# Fitting a nanobody to a helix of a winged helix-turn-helix protein

A glutamate near the start of a helix is the landmark of this site, with four side chains of the starting nanobody gathered around it. The target is an ArnR1-like winged helix-turn-helix domain-containing protein from Spirosoma, possibly just one domain of it. Both the complexes and the binding outcomes below are computed, not measured.

Target: MIITFAQYCILTATYNGATASEVQCKTTLNPLMINFYLNELLKSGFVMIVEQKNTEPLRYEVSELGLIYIEDYERANPELVIRRATYEAGKQ

Starting nanobody: EVQLQASGGGLVQPGGSLRLSCAASGIIVSAVIMSWYRQAPGKQREVVATILRDGGTHYQDSVEGRFTISRDMAKNTVYLQMNSLKPEDTAVYFCNALRIDGGRRSYWGQGTQVTVSS

In silico complex, binder last:
């Protein structure tokens, strides 16, 4: 049910993949807490690390489980529906 | 059109078992994310169990080890086996299909009542 607004913001920010820096830029969350939130979401299975080259920062992407929790959050908070950016739609 | 038909609810004593079924048409159950939700009186609807497209499963902490989500491809049906039922499992249970190809779209079945009472 049961995700917080901070978790929701991070899940939506990682829809098409994002580094921790990109998550920081896309959200208004406390930048000192971003890595903590990402680690907790990894443990819960709500985000995953996508494969990338060793010389690049880790990229996080919302998992299929995370998408269920996004849907649940948006259903409970209909006035907070967030439209995806064009680059997120490019995964279509 | 997508239709989800949930069934299998009923009245059971604590410690008992029930199996819920969600028969799907208009989608293939392995091509979407299938979940069971429940809503207890006066509470918000919550996700209980999820089976991902690759067959991976996830459970709410309060039901892990007691509930099992599964699917039968031949019948295009998703199940929730509920064992060791407790009064706090009393709720209306709903199945959900989340389609993610070409955007996110959710489909809901009608609820089936589960009542655990002595």

Numbering runs sequentially along each chain, not by an antibody scheme. The target helix presents E64, L65, L67, I68, Y69 and E71, and the nanobody meets it with all three CDRs and part of its framework. Each mutant is built on, and compared with, the current lead, meaning the best design so far.

## The helix face from E64 to E71

Mutant L52Y; predicted target binding is sharply diminished. The CDR2 leucine rests against target E64, whereas the tyrosine version cannot be placed reliably on the target. I suspect the ring is too bulky for this spot.

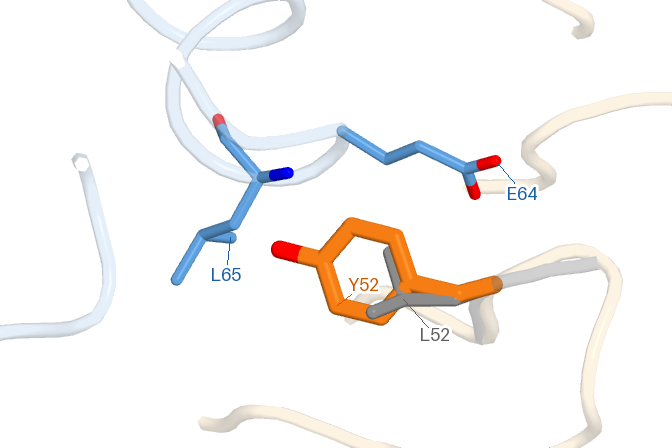
L52Y overlaid on the earlier pose near target E64 and L65, with the old side chain gray, the new one orange and target residues blue. In every panel, a dashed line is a polar contact in that particular model; the description keeps to bonds found in a majority of the models.

Here's my read on L98D: a large predicted loss in affinity. In CDR3, L98 lies across target L67, I68 and E71, and with aspartate no convincing complex emerges. The replacement likely gives up hydrophobic contact while bringing a negative charge up to E71.

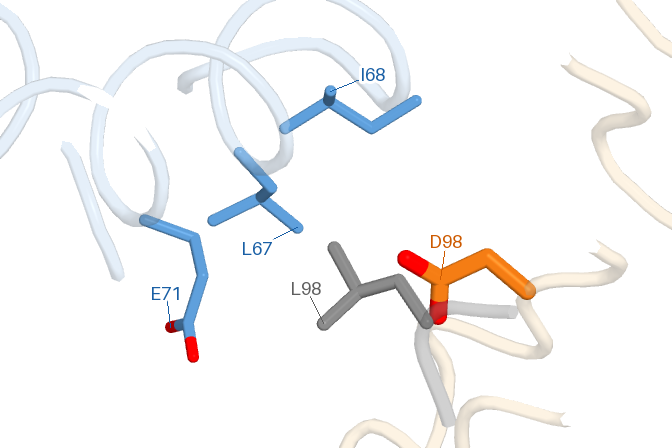
L98D with target L67, I68 and E71.

With I100V introduced, the binder's predicted affinity holds steady. Valine, one carbon shorter, keeps the contact with target L67 and lets go of E64, so that extra reach seems dispensable. The lead keeps isoleucine.

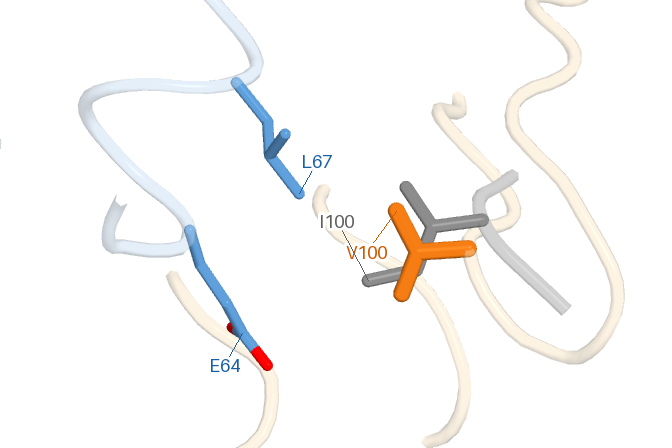
I100V with target E64 and L67.

Mutant I33N/T50F/H58D/I100N; modelled binding is greatly weakened. Originally, binder I33 touches target E64 and I68, T50 grazes I68, H58 leans on L65, and I100 meets E64 and L67. The mutant finds no dependable pose. Three packing residues become polar or acidic while a ring arrives beside I68, and any of these could be responsible.

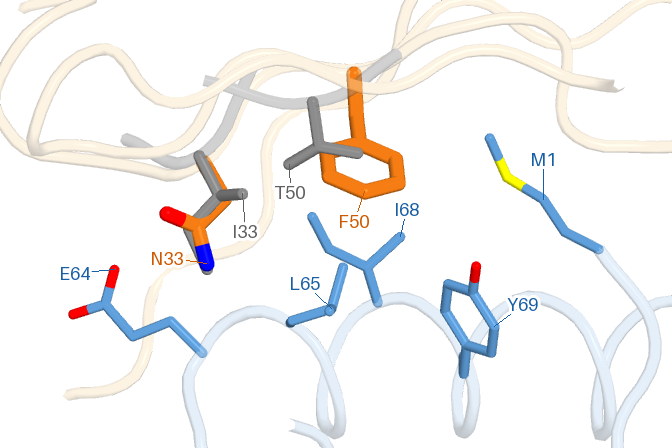
T50F and I33N with target E64, L65, I68 and Y69.

My read on T50L/I100Q/G103P/S106N: a steep drop in expected affinity. Binder T50 and S106 only brush target I68 and E71, respectively, I100 packs against the helix, and G103 has no lasting contact. Afterwards the docking is uncertain. Proline may distort CDR3, or glutamine may suit L67 poorly, but the effects cannot be separated. The starting design is still the lead.

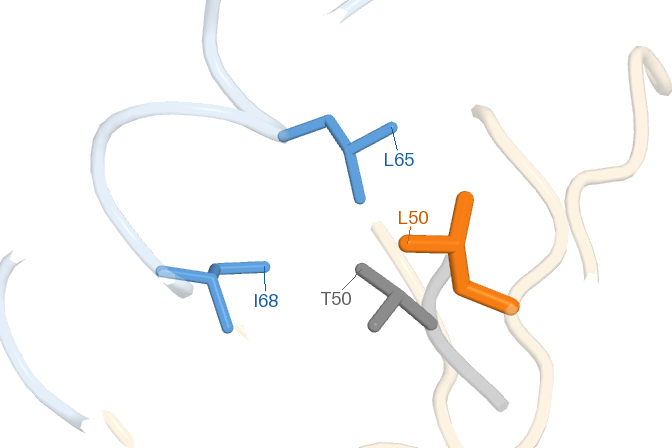
T50L with target L65 and I68.

With I33L introduced, predicted affinity rises. This CDR1 position touches target E64 and I68 both before and after. Around it, binder T50 settles onto I68 and S106 onto E71, while R53 stops packing against E64 and L98 against L67. Moving the side-chain branch one carbon outward may let the surfaces seat better. This becomes the current lead.

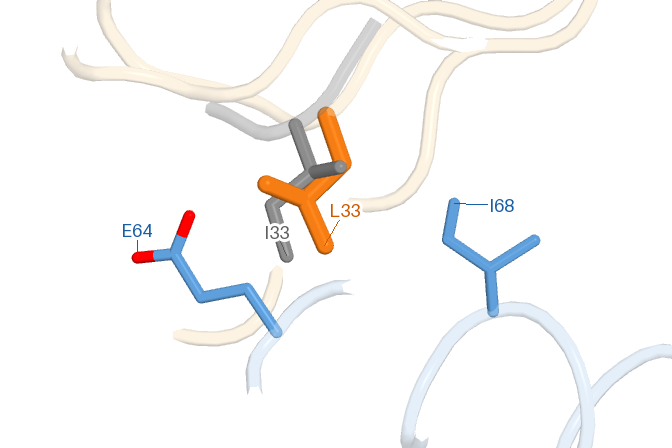
I33L with target E64 and I68.

Mutant L98Y; predicted binding is severely reduced. The lead's leucine covers target I68 and E71, but tyrosine leaves the complex without a trustworthy arrangement. Taken with the aspartate result, this suggests that the position needs both nonpolar character and modest size.

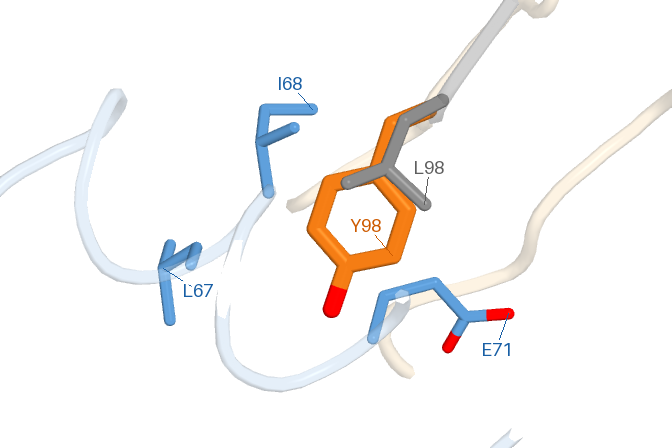
L98Y with target L67, I68 and E71.

## The CDR3 edge and the area around I68

Here's my read on R104L: a predicted gain in affinity. The arginine touches target L67 and forms salt bridges with E71 and E74, but also sits near the positive R84. Leucine packs against L67, I70 and E71. Elsewhere, binder Y37 gains a hydrogen bond to target R75, S106 gains one to E71, and R53 resumes packing against E64.

Exposed salt bridges compete with water and are often worth little, so nonpolar contact and relief from R84 plausibly outweigh them. R104L joins I33L in the lead.

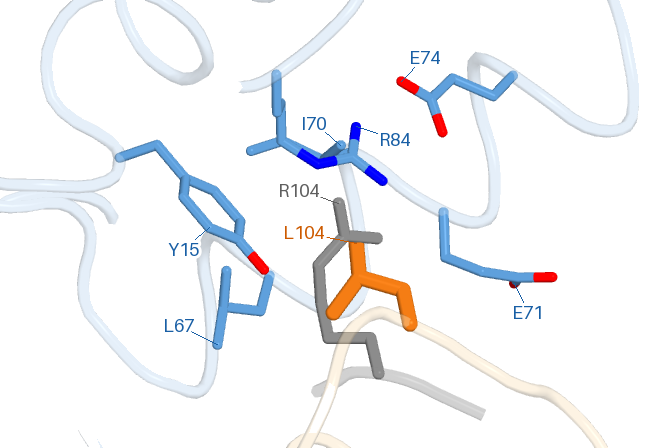
R104L with target L67, I70, E71, E74 and R84.

With S35V introduced, computed affinity falls a long way. The serine just reaches target I68, whereas valine skims L65 in a shifted pose. Binder Y37 loses its hydrogen bond to R75, and L104 comes away from I70 and E71. In this background, the branched side chain apparently cannot fit without moving the binder, and it is not kept.

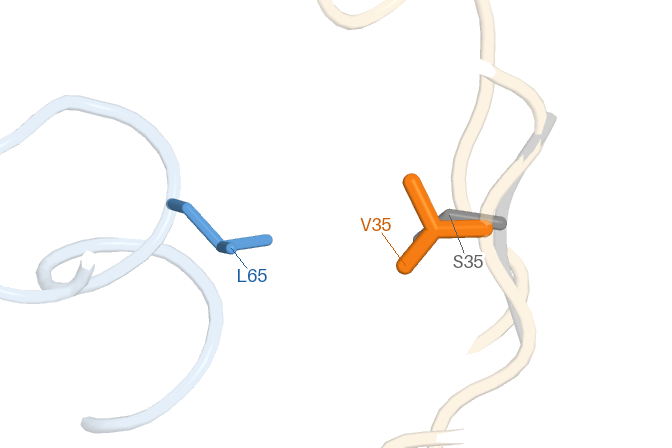
S35V near target L65, with the old binder laid onto the new pose.

Mutant G102N; predicted binding is preserved. Neither residue makes a persistent target contact at this CDR3 position, which may explain the tolerance. Binder V47 picks up a contact with target I68, without evident benefit, and the lead is unchanged.

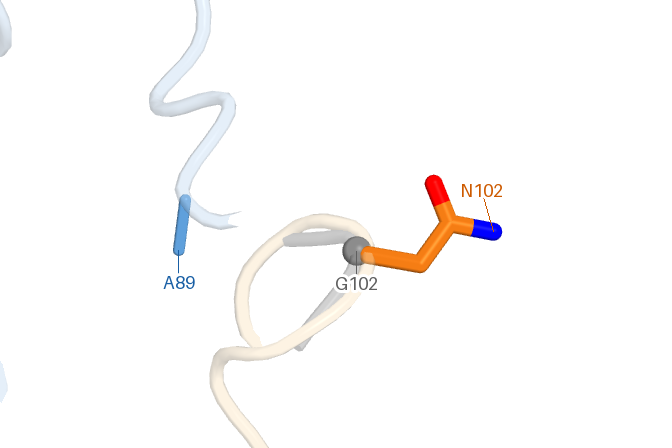
G102N near target A89.

My read on S35V/L52I/G56S/G102N: binding is predicted to be stronger. This time binder V35 packs against target I68, which serine only grazed. I52 takes over leucine's contact with E64, positions 56 and 102 still lack steady contacts, and L104 loses target I70.

Valine alone was strongly unfavorable and G102N alone was neutral, so context evidently matters. The CDR2 replacements may help accommodate valine, although no mutant isolates them. All four carry forward.

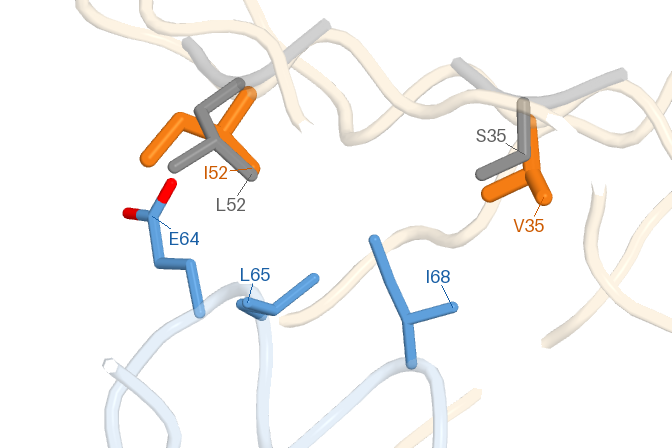
L52I and S35V with target E64, L65 and I68.

## The loops around E64 and L67

With L33R introduced, predicted affinity plunges. Leucine spans target E64 and I68, while the arginine mutant has no credible docking. A nearby glutamate might seem to invite a positive charge, but a long, charged side chain probably fits badly against I68.

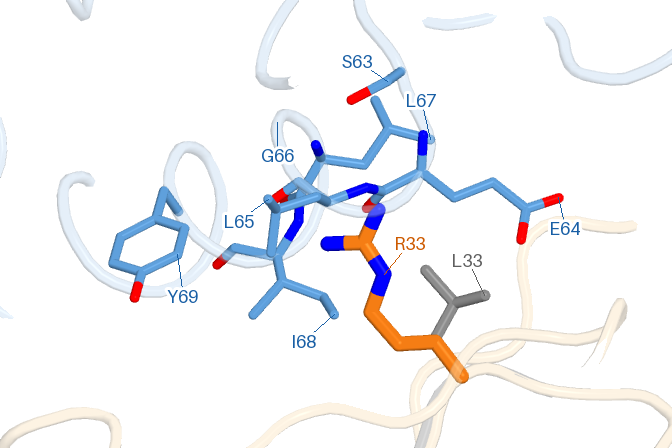
L33R overlaid on the earlier pose, with target residues including E64, L67 and I68.

Mutant I100V, now on the updated lead; modelled binding is essentially unchanged. Once again valine releases target E64 and holds L67. The same result in two backgrounds suggests that either small hydrophobic residue will serve, and isoleucine stays.

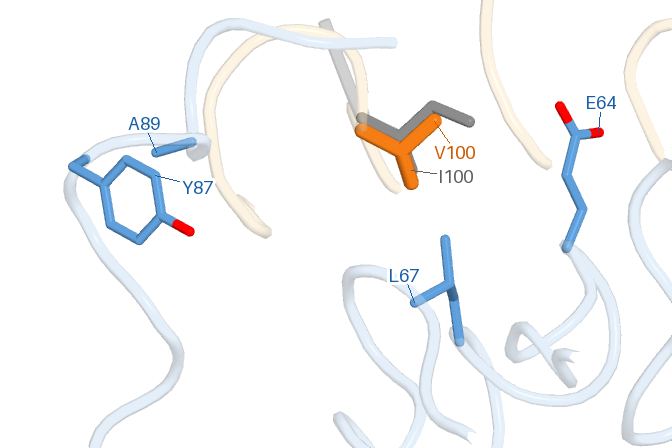
I100V with target E64, L67, Y87 and A89.

Here's my read on L33I/R53Y/D101S/L104S: a major loss in predicted affinity. In the lead, L33 contacts target E64 and I68, R53 holds E64 by a salt bridge, a backbone hydrogen bond and packing, D101 brushes A89, and L104 covers L67. No reliable pose survives. The mutant undoes one favorable replacement, makes another polar and removes the arginine, so the blame cannot be assigned.

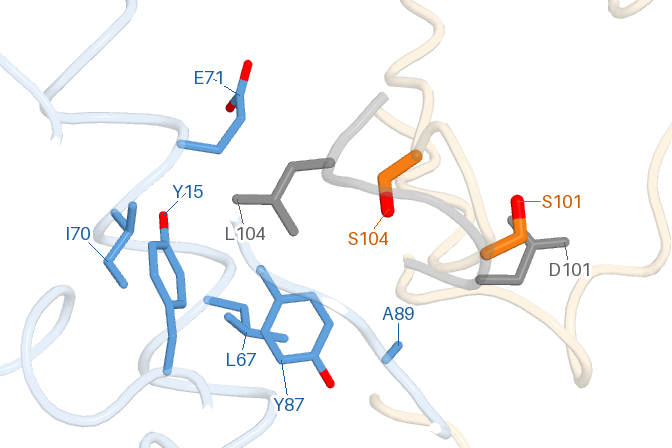
L104S and D101S overlaid on the earlier pose, with target L67, I70, E71 and A89.

With I52L/R99S/I100V/L104I introduced, predicted affinity falls. Binder position 52 still touches target E64, and position 99 has no steady contact either way. V100 retains only L67, and I104 meets target Y15 instead of L67. Since I100V alone is neutral, the departure from L67 at position 104 is a reasonable suspect, though unproven. None of these is kept.

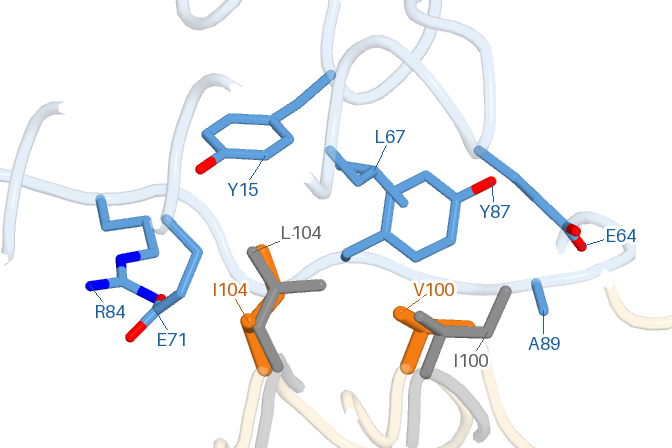
L104I and I100V with target Y15, E64 and L67.

Mutant R53H; predicted binding is drastically diminished. Arginine packs against target E64 and adds both a salt bridge and a backbone hydrogen bond, while the histidine version has no well-defined pose. Histidine is shorter and mostly neutral at physiological pH, so it likely cannot sustain that pairing.

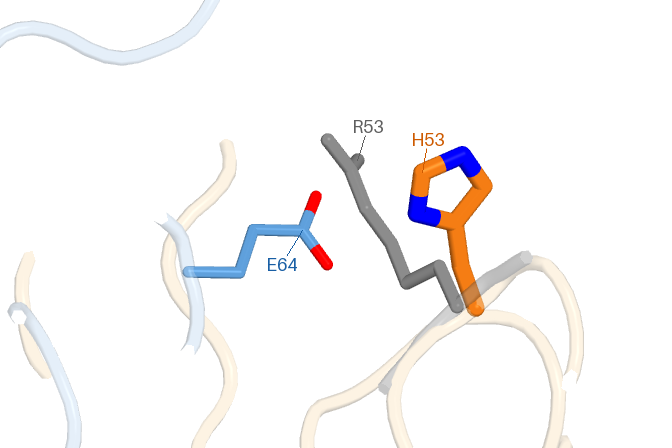
R53H overlaid on the earlier pose beside target E64.

## The interface as a whole

The best design carries I33L/S35V/L52I/G56S/G102N/R104L. It is predicted to bind far better than the start, although its modelled interface is only moderately certain.

Final nanobody: EVQLQASGGGLVQPGGSLRLSCAASGIIVSAVLMVWYRQAPGKQREVVATIIRDGSTHYQDSVEGRFTISRDMAKNTVYLQMNSLKPEDTAVYFCNALRIDNGLRSYWGQGTQVTVSS

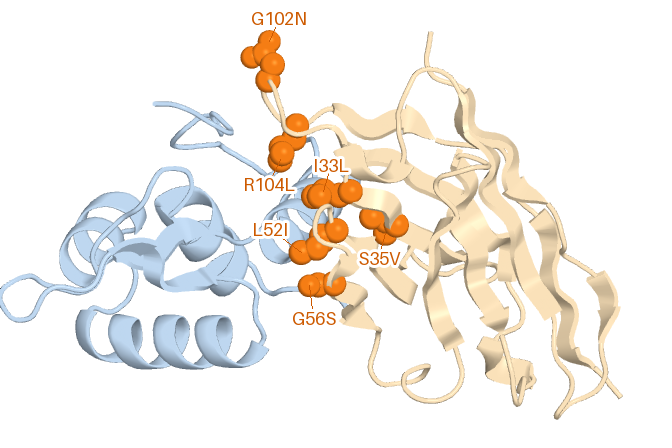
The final complex, with the target pale blue, the binder pale orange and side chains that differ from the start as orange spheres.

The predictions favor medium-sized aliphatic side chains over target L67 and I68: leucine at binder positions 33, 98 and 104, and isoleucine or valine at 100. Valine at 35 adds to the cover on I68, but is favored only together with I52, S56 and N102.

At target E64, they favor arginine at binder 53, with leucine or isoleucine beside it at 52. Farther along the helix, binder S106 and Y37 make modelled hydrogen bonds to target E71 and R75, though neither is tested alone.

The replacements to avoid, by these predictions, are tyrosine at binder 52 or 98, aspartate at 98, arginine at 33 and histidine at 53. Despite the acidic helix, extra positive charge is no general remedy: leucine is preferred at 104, near target R84, even at the cost of two salt bridges.